Interviewer: The target is a nuclear transport factor 2 family protein from Emcibacter: MTIMTDKNLTETLVALEHRLLEAGATACAATFAELLHDDFVEIGKSGRRFVKSDFPEALSGPAPAVSLSDPELRPVTDTLALLLYTTTVTGRDGHIASQARRSSLWQLTDGRWQMIFHQGTPAGIT

The starting minibinder is: MKTLKELIEKFKEIMGEEAELYIEDILAYFGGDLDAEVEDEDYYNVGALAPGPSRRADLVRLLLEN

In silico complex, binder last:
């Protein structure tokens, strides 16, 4: 049995978040199938719900210029963790074009972490 | 070759009323220059502003093809 510290788990889940971000750009549909729980739900900016079957094969291309910062892990149970973080899109002029505060719920099932919920909210922080 | 103005017009056509949620972010990405030339990599970064990976992939494909 492997005991995960909060720091180790944070690094693990952040790495999985990066894999999902890259999968959207690199047409790696297997990554979505691996990392999204079958009951996955995302609430989009418009309030629309998205489910796992809404995640088709992505187009091949470079990863988007999105950075992830300020991860904060909130363990809920031994098998359920909330990860909070900020994403930033930098514009062509080098200034920040967009930021969002994001929350993801990750569930450990049979030794694998899978995302069951995601929601981002536009950040009004200047 | 396309300009930001043309990209925004196409984006509105694809997204309908939902497009208004993203226009400010797209403008900010290009520094507000409606005559800016849009390059291939810009479509992927614009796609990152959209909701959810499923909508992102479809949006990027459509923008690149038009």
């Amino acid at each position: 049995m492997t005991i995960m510290t909060d720091k180790n788990l944070t690094e693990t889940l952040v790495a999985l978040e990066h894999r999902l971000l890259e999968a959207g750009a690199t047409a790696c549909a297997a990554t979505f199938a691996e990392l999204l729980h079958d009951d996955f739900v995302e609430i989009g900016k418009s309030g629309r719900r998205f489910v796992k079957s809404d995640f088709p094969e992505a187009l091949s291309g470079p990863a988007p210029a999105v950075s992830l910062s300020d991860p904060e892990l909130r363990p809920v149970t031994d098998t359920l963790a909330l990860l909070l973080y900020t994403t930033t899109v930098t514009g062509r002029d080098g200034h920040i074009a967009s930021q969002a505060r994001r929350s993801s719920l990750w569930q450990l099932t049979d030794g694998r972490w899978q995302m069951i919920f995601h929601q981002g909210t536009p950040a009004g922080i200047t | 070759m396309k300009t930001l103005k043309e990209l925004i017009e196409k984006f509105k056509e694809i997204m309908g009323e939902e497009a208004e949620l993203y226009i400010e972010d797209i403008l900010a990405y290009f520094g507000g220059d409606l005559d800016a030339e849009v390059e291939d990599e810009d479509y992927y970064n614009v796609g990152a502003l959209a909701p959810g990976p499923s909508r992102r992939a479809d949006l990027v494909r459509l923008l690149l093809e038009n």

Designer: Every structure and change in binding here is predicted, not measured.

Interviewer: Is the binder variant K2M/Y44F/P53M predicted to enhance binding?

Designer: No, binding looks unaltered, so the starting design remains the parent, our basis for comparison. Binder F44 lacks the hydroxyl that bonded to the target's S60 backbone, while M53 leaves target F32 and reaches L20, M115 and H118. Loss and gain may cancel. Position 2 makes no lasting contact.

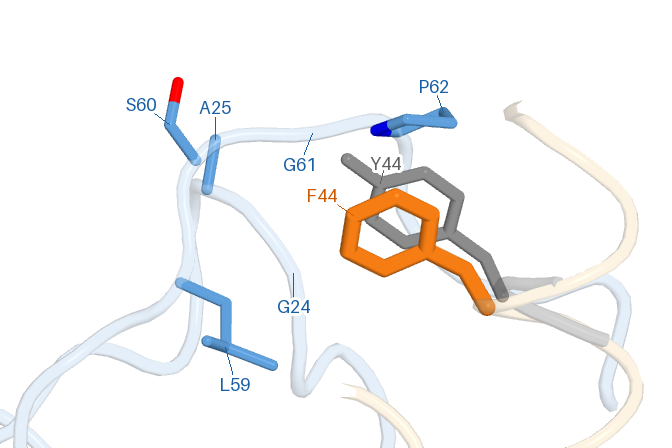
Y44F beside target L59, S60, G61 and P62, with the old side chain gray, the new one orange and target residues blue. Throughout, dashed lines are the polar contacts of just the one model drawn; only those that persist from model to model count as bonds in the text.

Interviewer: Tell me whether L21Y/A28K/D58N leaves predicted binding better or worse.

Designer: Better, and this becomes the parent. Binder Y21 keeps the backbone hydrogen bond to target K45 and still rests against S46. K28 lies against target A97 as alanine did, and N58 has no stable partner. These contacts don't explain the gain.

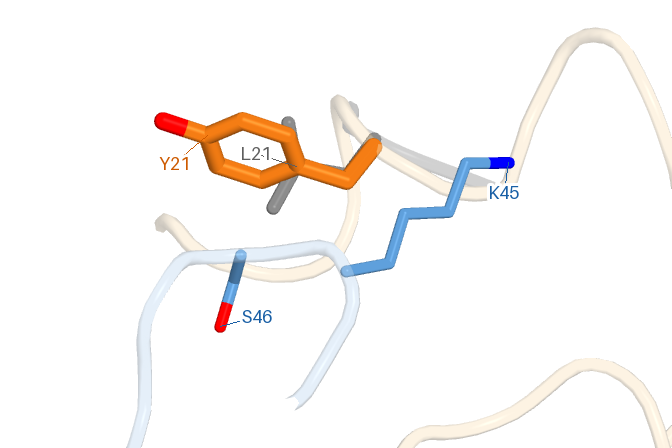
L21Y beside target K45 and S46.

Interviewer: Would E18D/Y29Q/F30L bind better or worse than that parent?

Designer: Far worse, by prediction. Binder D18 keeps the salt bridge to target R48, but Q29 and L30 give up most of the packing that two aromatic rings made on the target's T90 to R92 loop. Those broad faces may be what seats the loop.

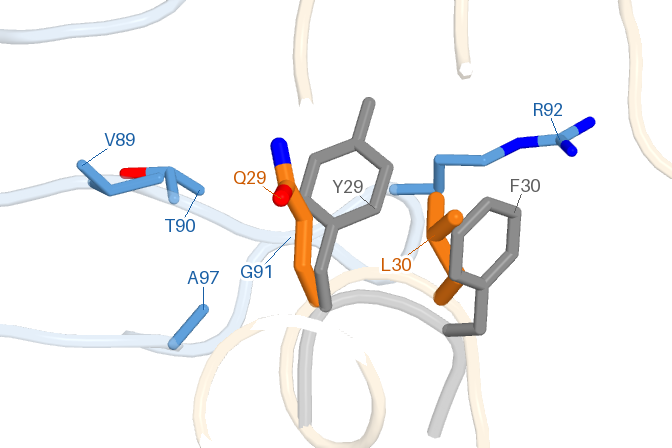
Y29Q/F30L near target V89 to R92 and A97.

Interviewer: Would moving to D25S/E39A/L49K improve our hit?

Designer: No, it's a predicted setback. Binder S25 loses aspartate's salt bridge to target K45 and its hydrogen bond to S98. K49 then puts a positive charge near that same lysine, probably compounding the loss. Position 39 stays off the target.

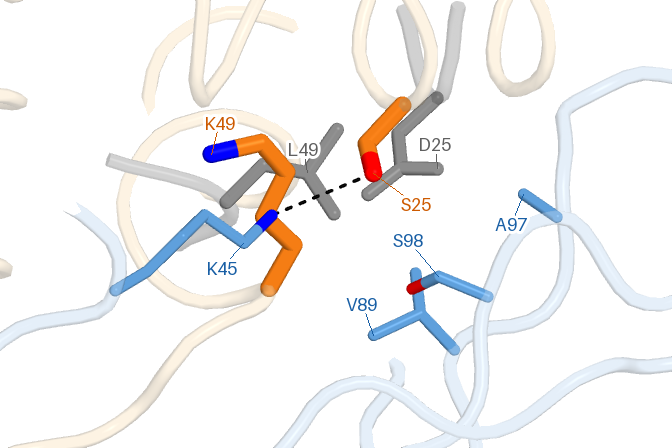
L49K/D25S with target K45, V89, A97 and S98.

Interviewer: Does Y22E/E37M/P53S sacrifice binding strength?

Designer: Yes, a great deal of predicted strength. Binder E22 no longer leans on target K45, and the small, polar S53 keeps target F55 but loses F32. M37 preserves the backbone bond to target R92, so lost packing seems the likelier cause.

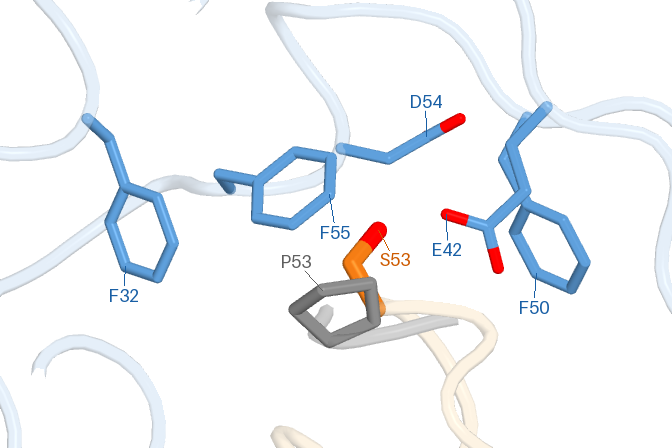
P53S among target F32, E42, F50, D54 and F55.

Interviewer: Does E18L/Y29L/Y44L/N45G hold the target more tightly?

Designer: Seemingly not; its modelled grip loosens sharply, and no reliable placement emerges. The swaps remove the acid that paired with target R48, two tyrosines that covered target loops, and the amide bonded to the target's A65 backbone. Any of these could matter.

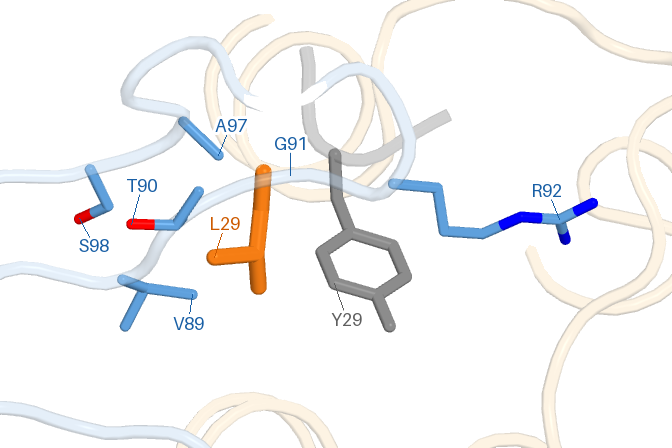
Y29L overlaid on the parent's pose, near target V89 to R92 and A97.

Interviewer: Does Y21V/E37A/Y44L/A57S enhance binding?

Designer: No, it greatly reduces predicted binding, and where the binder sits is uncertain. Leucine at 44 cannot reproduce tyrosine's hydrogen bond to target S60 or its flat face against G61 and P62, though three other swaps cloud the blame.

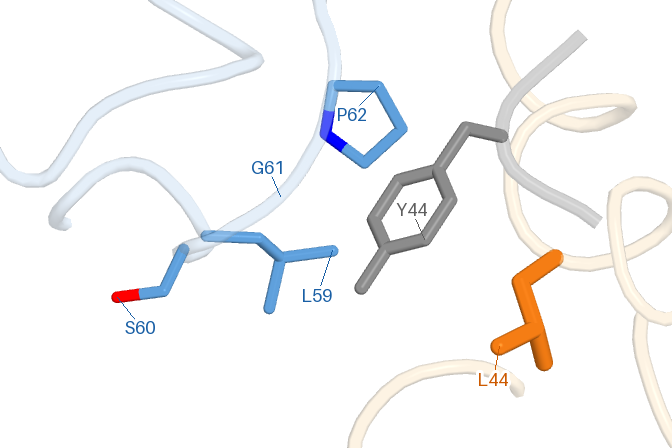
Y44L overlaid on the parent's pose, beside target L59 to P62.

Interviewer: Tell me whether E18D/D42R/R55L/R56K leaves binding better or worse.

Designer: Much worse in the prediction, with no trustworthy arrangement to inspect. In the parent, binder D42 pairs with target R92, so arginine there would plausibly repel it. Removing binder R55's charge from beside target R48 evidently doesn't rescue the combination.

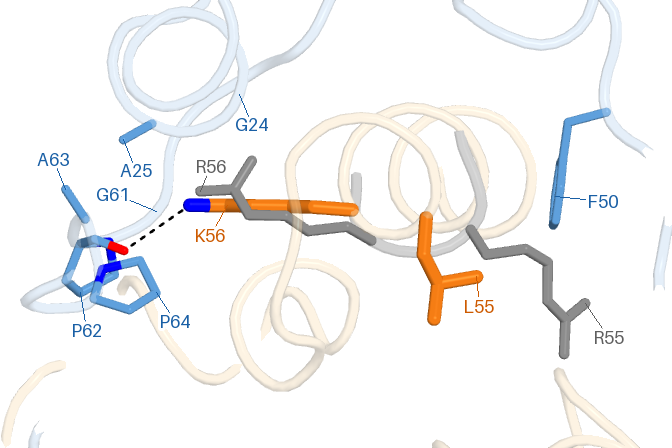
R56K/R55L with target G24, F50 and G61 to P64.

Interviewer: Would Y29F/E37F/D42S/Y44F bind better or worse than the parent?

Designer: Far worse, as modelled, and the binder shifts. F29 retains tyrosine's loop contacts, but F37 and S42 lose their bonds to target R92, and F44 leaves the surface. Y44F was tolerated earlier, which suggests trouble around R92 or in the combination.

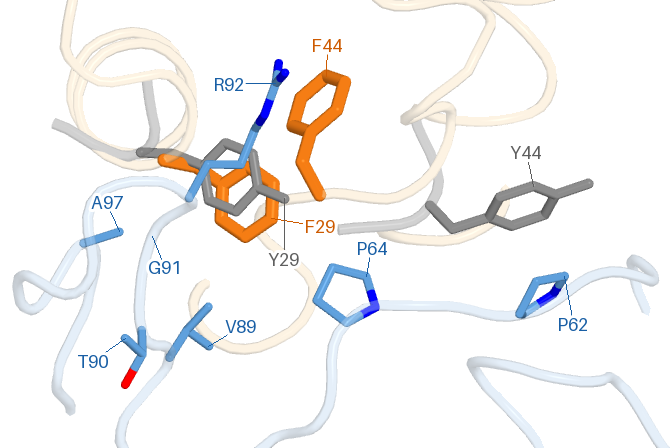
Y29F/Y44F with target P62, P64 and V89 to R92.

Interviewer: Would replacing the parent with Y22N/K28E/N45Y be an improvement?

Designer: No, a large computed setback, with the binding position unresolved. The binder loses the ring that lay against target K45, reverses a charge beside target A97, and puts a bulky ring where an amide bonded to target A65. Their effects can't be separated.

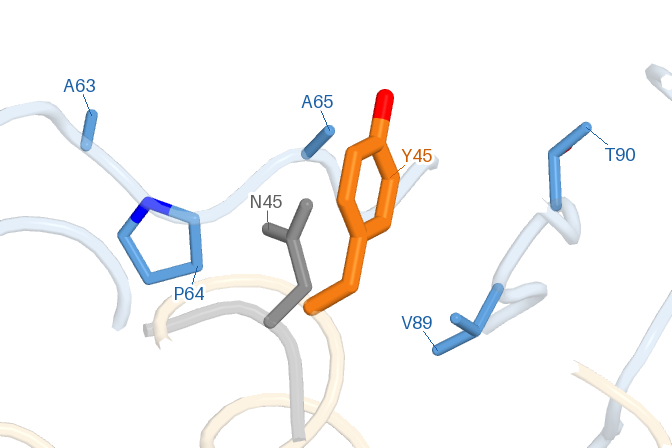
N45Y near target A63, P64, A65, V89 and T90.

Interviewer: Does Y21Q/D25M/R56I/A57H sacrifice strength?

Designer: Yes, predicted strength falls steeply. Binder Q21 keeps its backbone bond, I56 has no lasting contact, and H57 only grazes the target where alanine sat against L59. M25 touches target K45 but cannot pair with its charge, again suggesting that the aspartate matters.

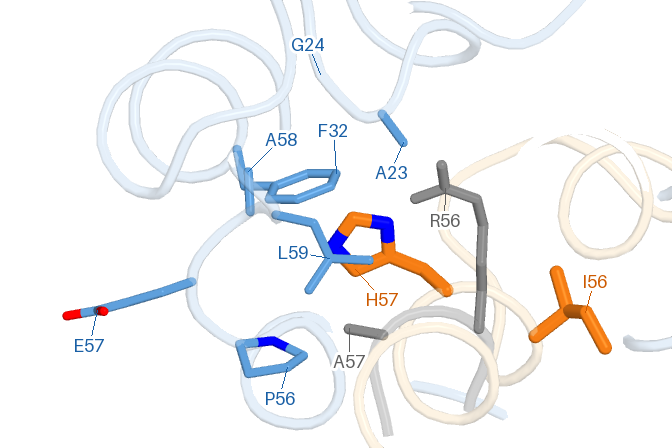
A57H/R56I near target A23, F32 and P56 to L59.

Interviewer: Does Y22F/K28E/F30Y/Y44F hold on more tightly?

Designer: Seemingly not; its expected grip is far looser, and it finds no convincing seat. Three swaps merely add or remove a hydroxyl. K28E, beside target A97, now appears in two poor variants, which makes it a suspect without isolating it.

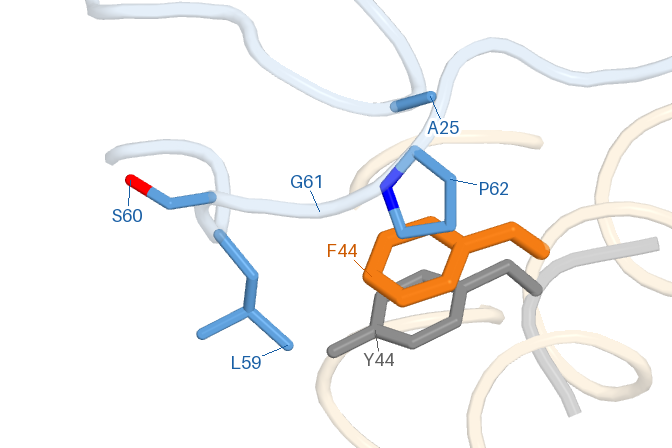
Y44F with target A25 and L59 to P62.

Interviewer: Does E37L/D42T/L49F enhance binding?

Designer: No, it reduces predicted binding. The binder moves, L37 and T42 lose their bonds to target R92, and F49 loses leucine's contact with target V89. Both variants that replace E37 and D42 together shift, so that pair may help position the binder.

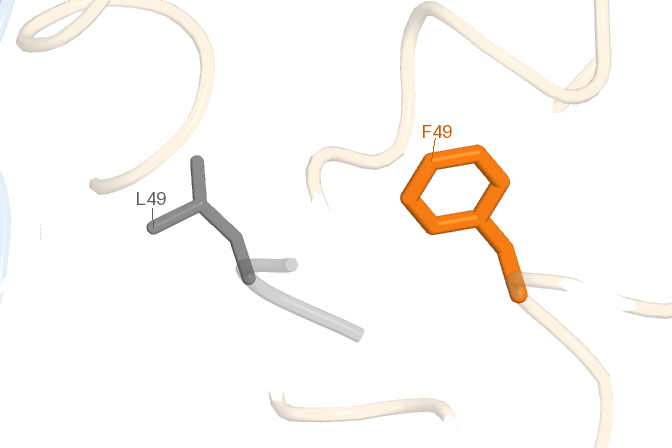
L49F with the parent overlaid on the variant's pose, and no target residue near enough to draw.

Interviewer: Tell me whether K28R/E39K/L49I/P53M leaves binding better or worse.

Designer: Better, by prediction, and all four swaps carry forward. Binder R28 bonds to the target's A97 backbone and reaches I125, while I49 adds target S98 and K39 stays clear. Flexible M53 extends among target L20, F40, F55, M115 and H118. Unlike proline, it has a backbone NH to donate, and its backbone now bonds to target E42, as does binder S54. P53M was in an earlier neutral variant, so its companions probably matter.

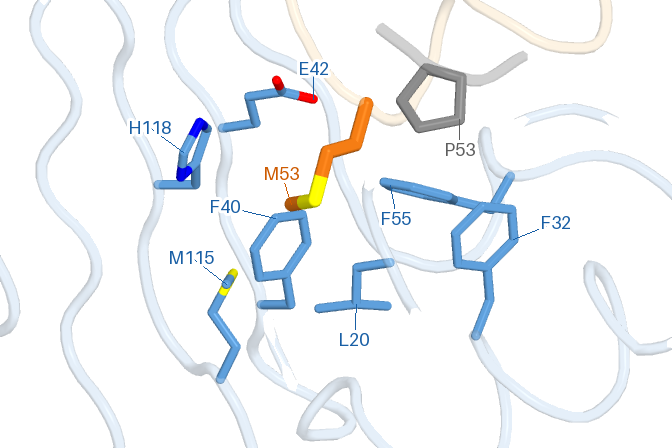
P53M among target L20, F40, E42, F55, M115 and H118.

Interviewer: Would Y21H/F30H/E37I/S54P bind better or worse than this parent?

Designer: Far worse in modelled binding, with no dependable structure. Binder S54 bonds to target E42 through both backbone and side chain, and proline can donate neither bond. The other swaps could also disturb contacts with target K45 and R92.

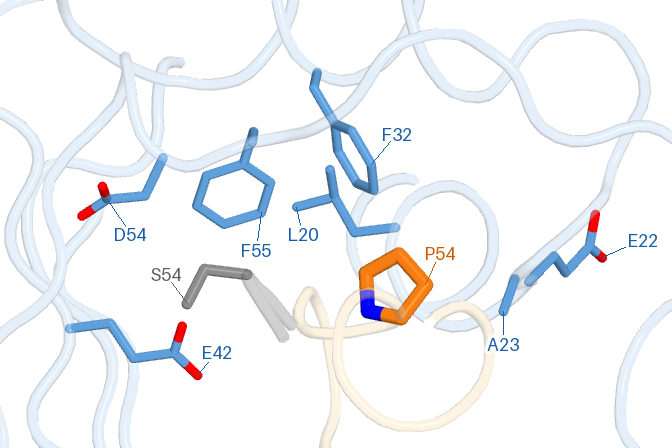
S54P overlaid on the parent's pose, near target F32, E42, D54 and F55.

Interviewer: Would adopting I8L/A48V/L62K improve our hit?

Designer: No, it's predicted to be a lateral change, so the parent stays. Binder V48 keeps target P64 and adds V66, while positions 8 and 62 remain off the interface. The extra contact brings no evident benefit.

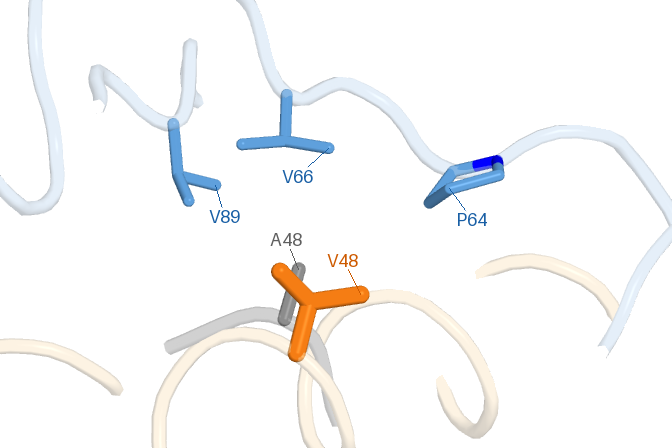
A48V beside target P64, V66 and V89.

Interviewer: Does Y29R/S54T/R55F sacrifice binding strength?

Designer: Yes, the computed loss is large, and the new contacts are too uncertain to read. The binder gives up its ring against the target's T90 to R92 loop, adds a methyl near target E42, and replaces the arginine lying on target F50. Losing Y29 is one plausible cause.

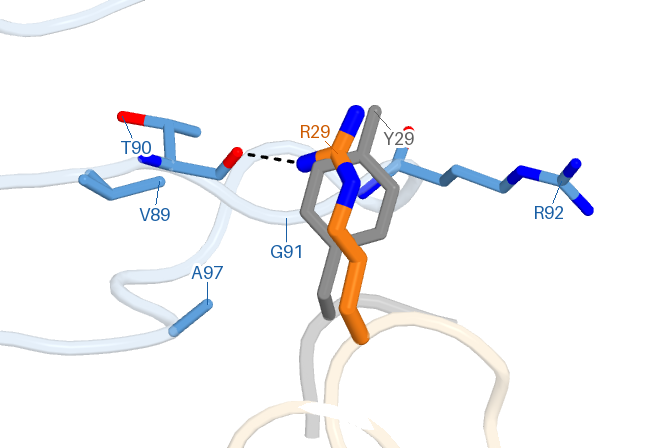
Y29R with target V89 to R92 and A97.

Interviewer: Does L4V/D40E/G52S/M53W hold the target more tightly?

Designer: Seemingly yes, by a wide predicted margin, and it becomes the parent. Binder W53 nestles among target L20, L21, F32, F55, M115 and H118, keeps the backbone bond to E42, and adds a hydrogen bond to H118. A large indole with one donor seems well suited to that mostly hydrophobic pocket. Binder S52 now rests on target E42, which glycine only brushed, and neighbouring P51 gains target K45 and A100. V4 and E40 make no lasting contact, so W53 and S52 are the likely contributors, though neither is tested alone.

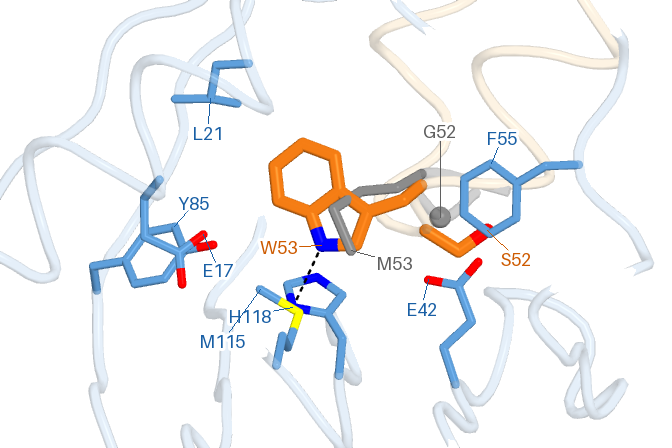
M53W/G52S among target L21, E42, F55, M115 and H118.

Interviewer: Does Y29H/N45S/A57D/R61A enhance binding?

Designer: No, predicted binding drops sharply, and the binder cannot be placed reliably. The swaps shrink side chains that met the target's R92 loop, A65 and L59, and put a charge where alanine touched target P56. Several losses may add up.

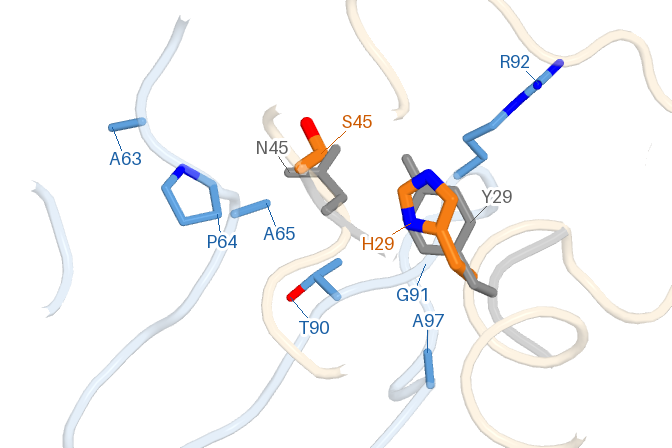
Y29H/N45S overlaid on the parent's pose, near target A63 to A65 and T90 to R92.

Interviewer: Which design comes out best overall?

Designer: The one carrying L4V/L21Y/A28R/E39K/D40E/L49I/G52S/P53W/D58N, which is predicted to bind far better than the start, with a confidently modelled interface: MKTVKELIEKFKEIMGEEAEYYIEDILRYFGGDLDAEVKEEDYYNVGAIAPSWSRRANLVRLLLEN

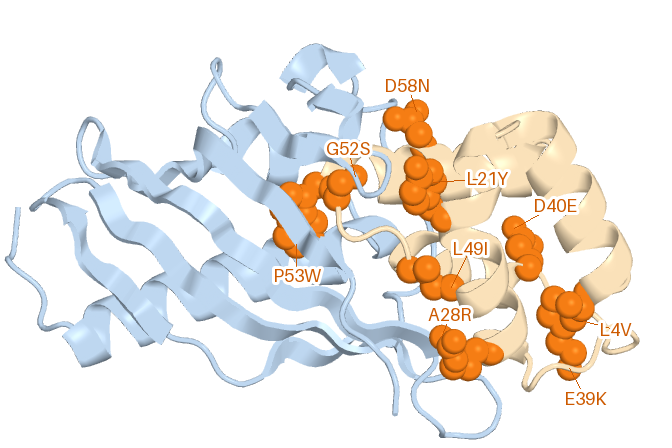
The final complex, with the target pale blue, the binder pale orange and side chains that differ from the start as orange spheres.

Interviewer: What does this target want from a binder?

Designer: The swaps come in groups, so each preference is an inference. The predictions favor a large hydrophobic residue at binder position 53, with tryptophan the best seen, in the pocket around target L20, F55, M115 and H118. On either side, they favor small serines at 52 and 54 that engage target E42.

Along the binder's second helix, they favor tyrosines at 21 and 22 against target K45, aspartate at 25 to pair with that lysine, and arginine at 28 to reach the target's A97 backbone. The target's R92 loop appears best held by binder rings at 29 and 30, together with E37 and the acidic D42. In the binder's third helix, Y44 and N45 supply hydrogen bonds to the target's backbone, and an aliphatic residue suits 49.

The predictions disfavor positive charge at binder 42 or 49, facing target R92 and K45, as well as proline at 54, serine at 53, and trading the interface's aromatic rings for smaller side chains.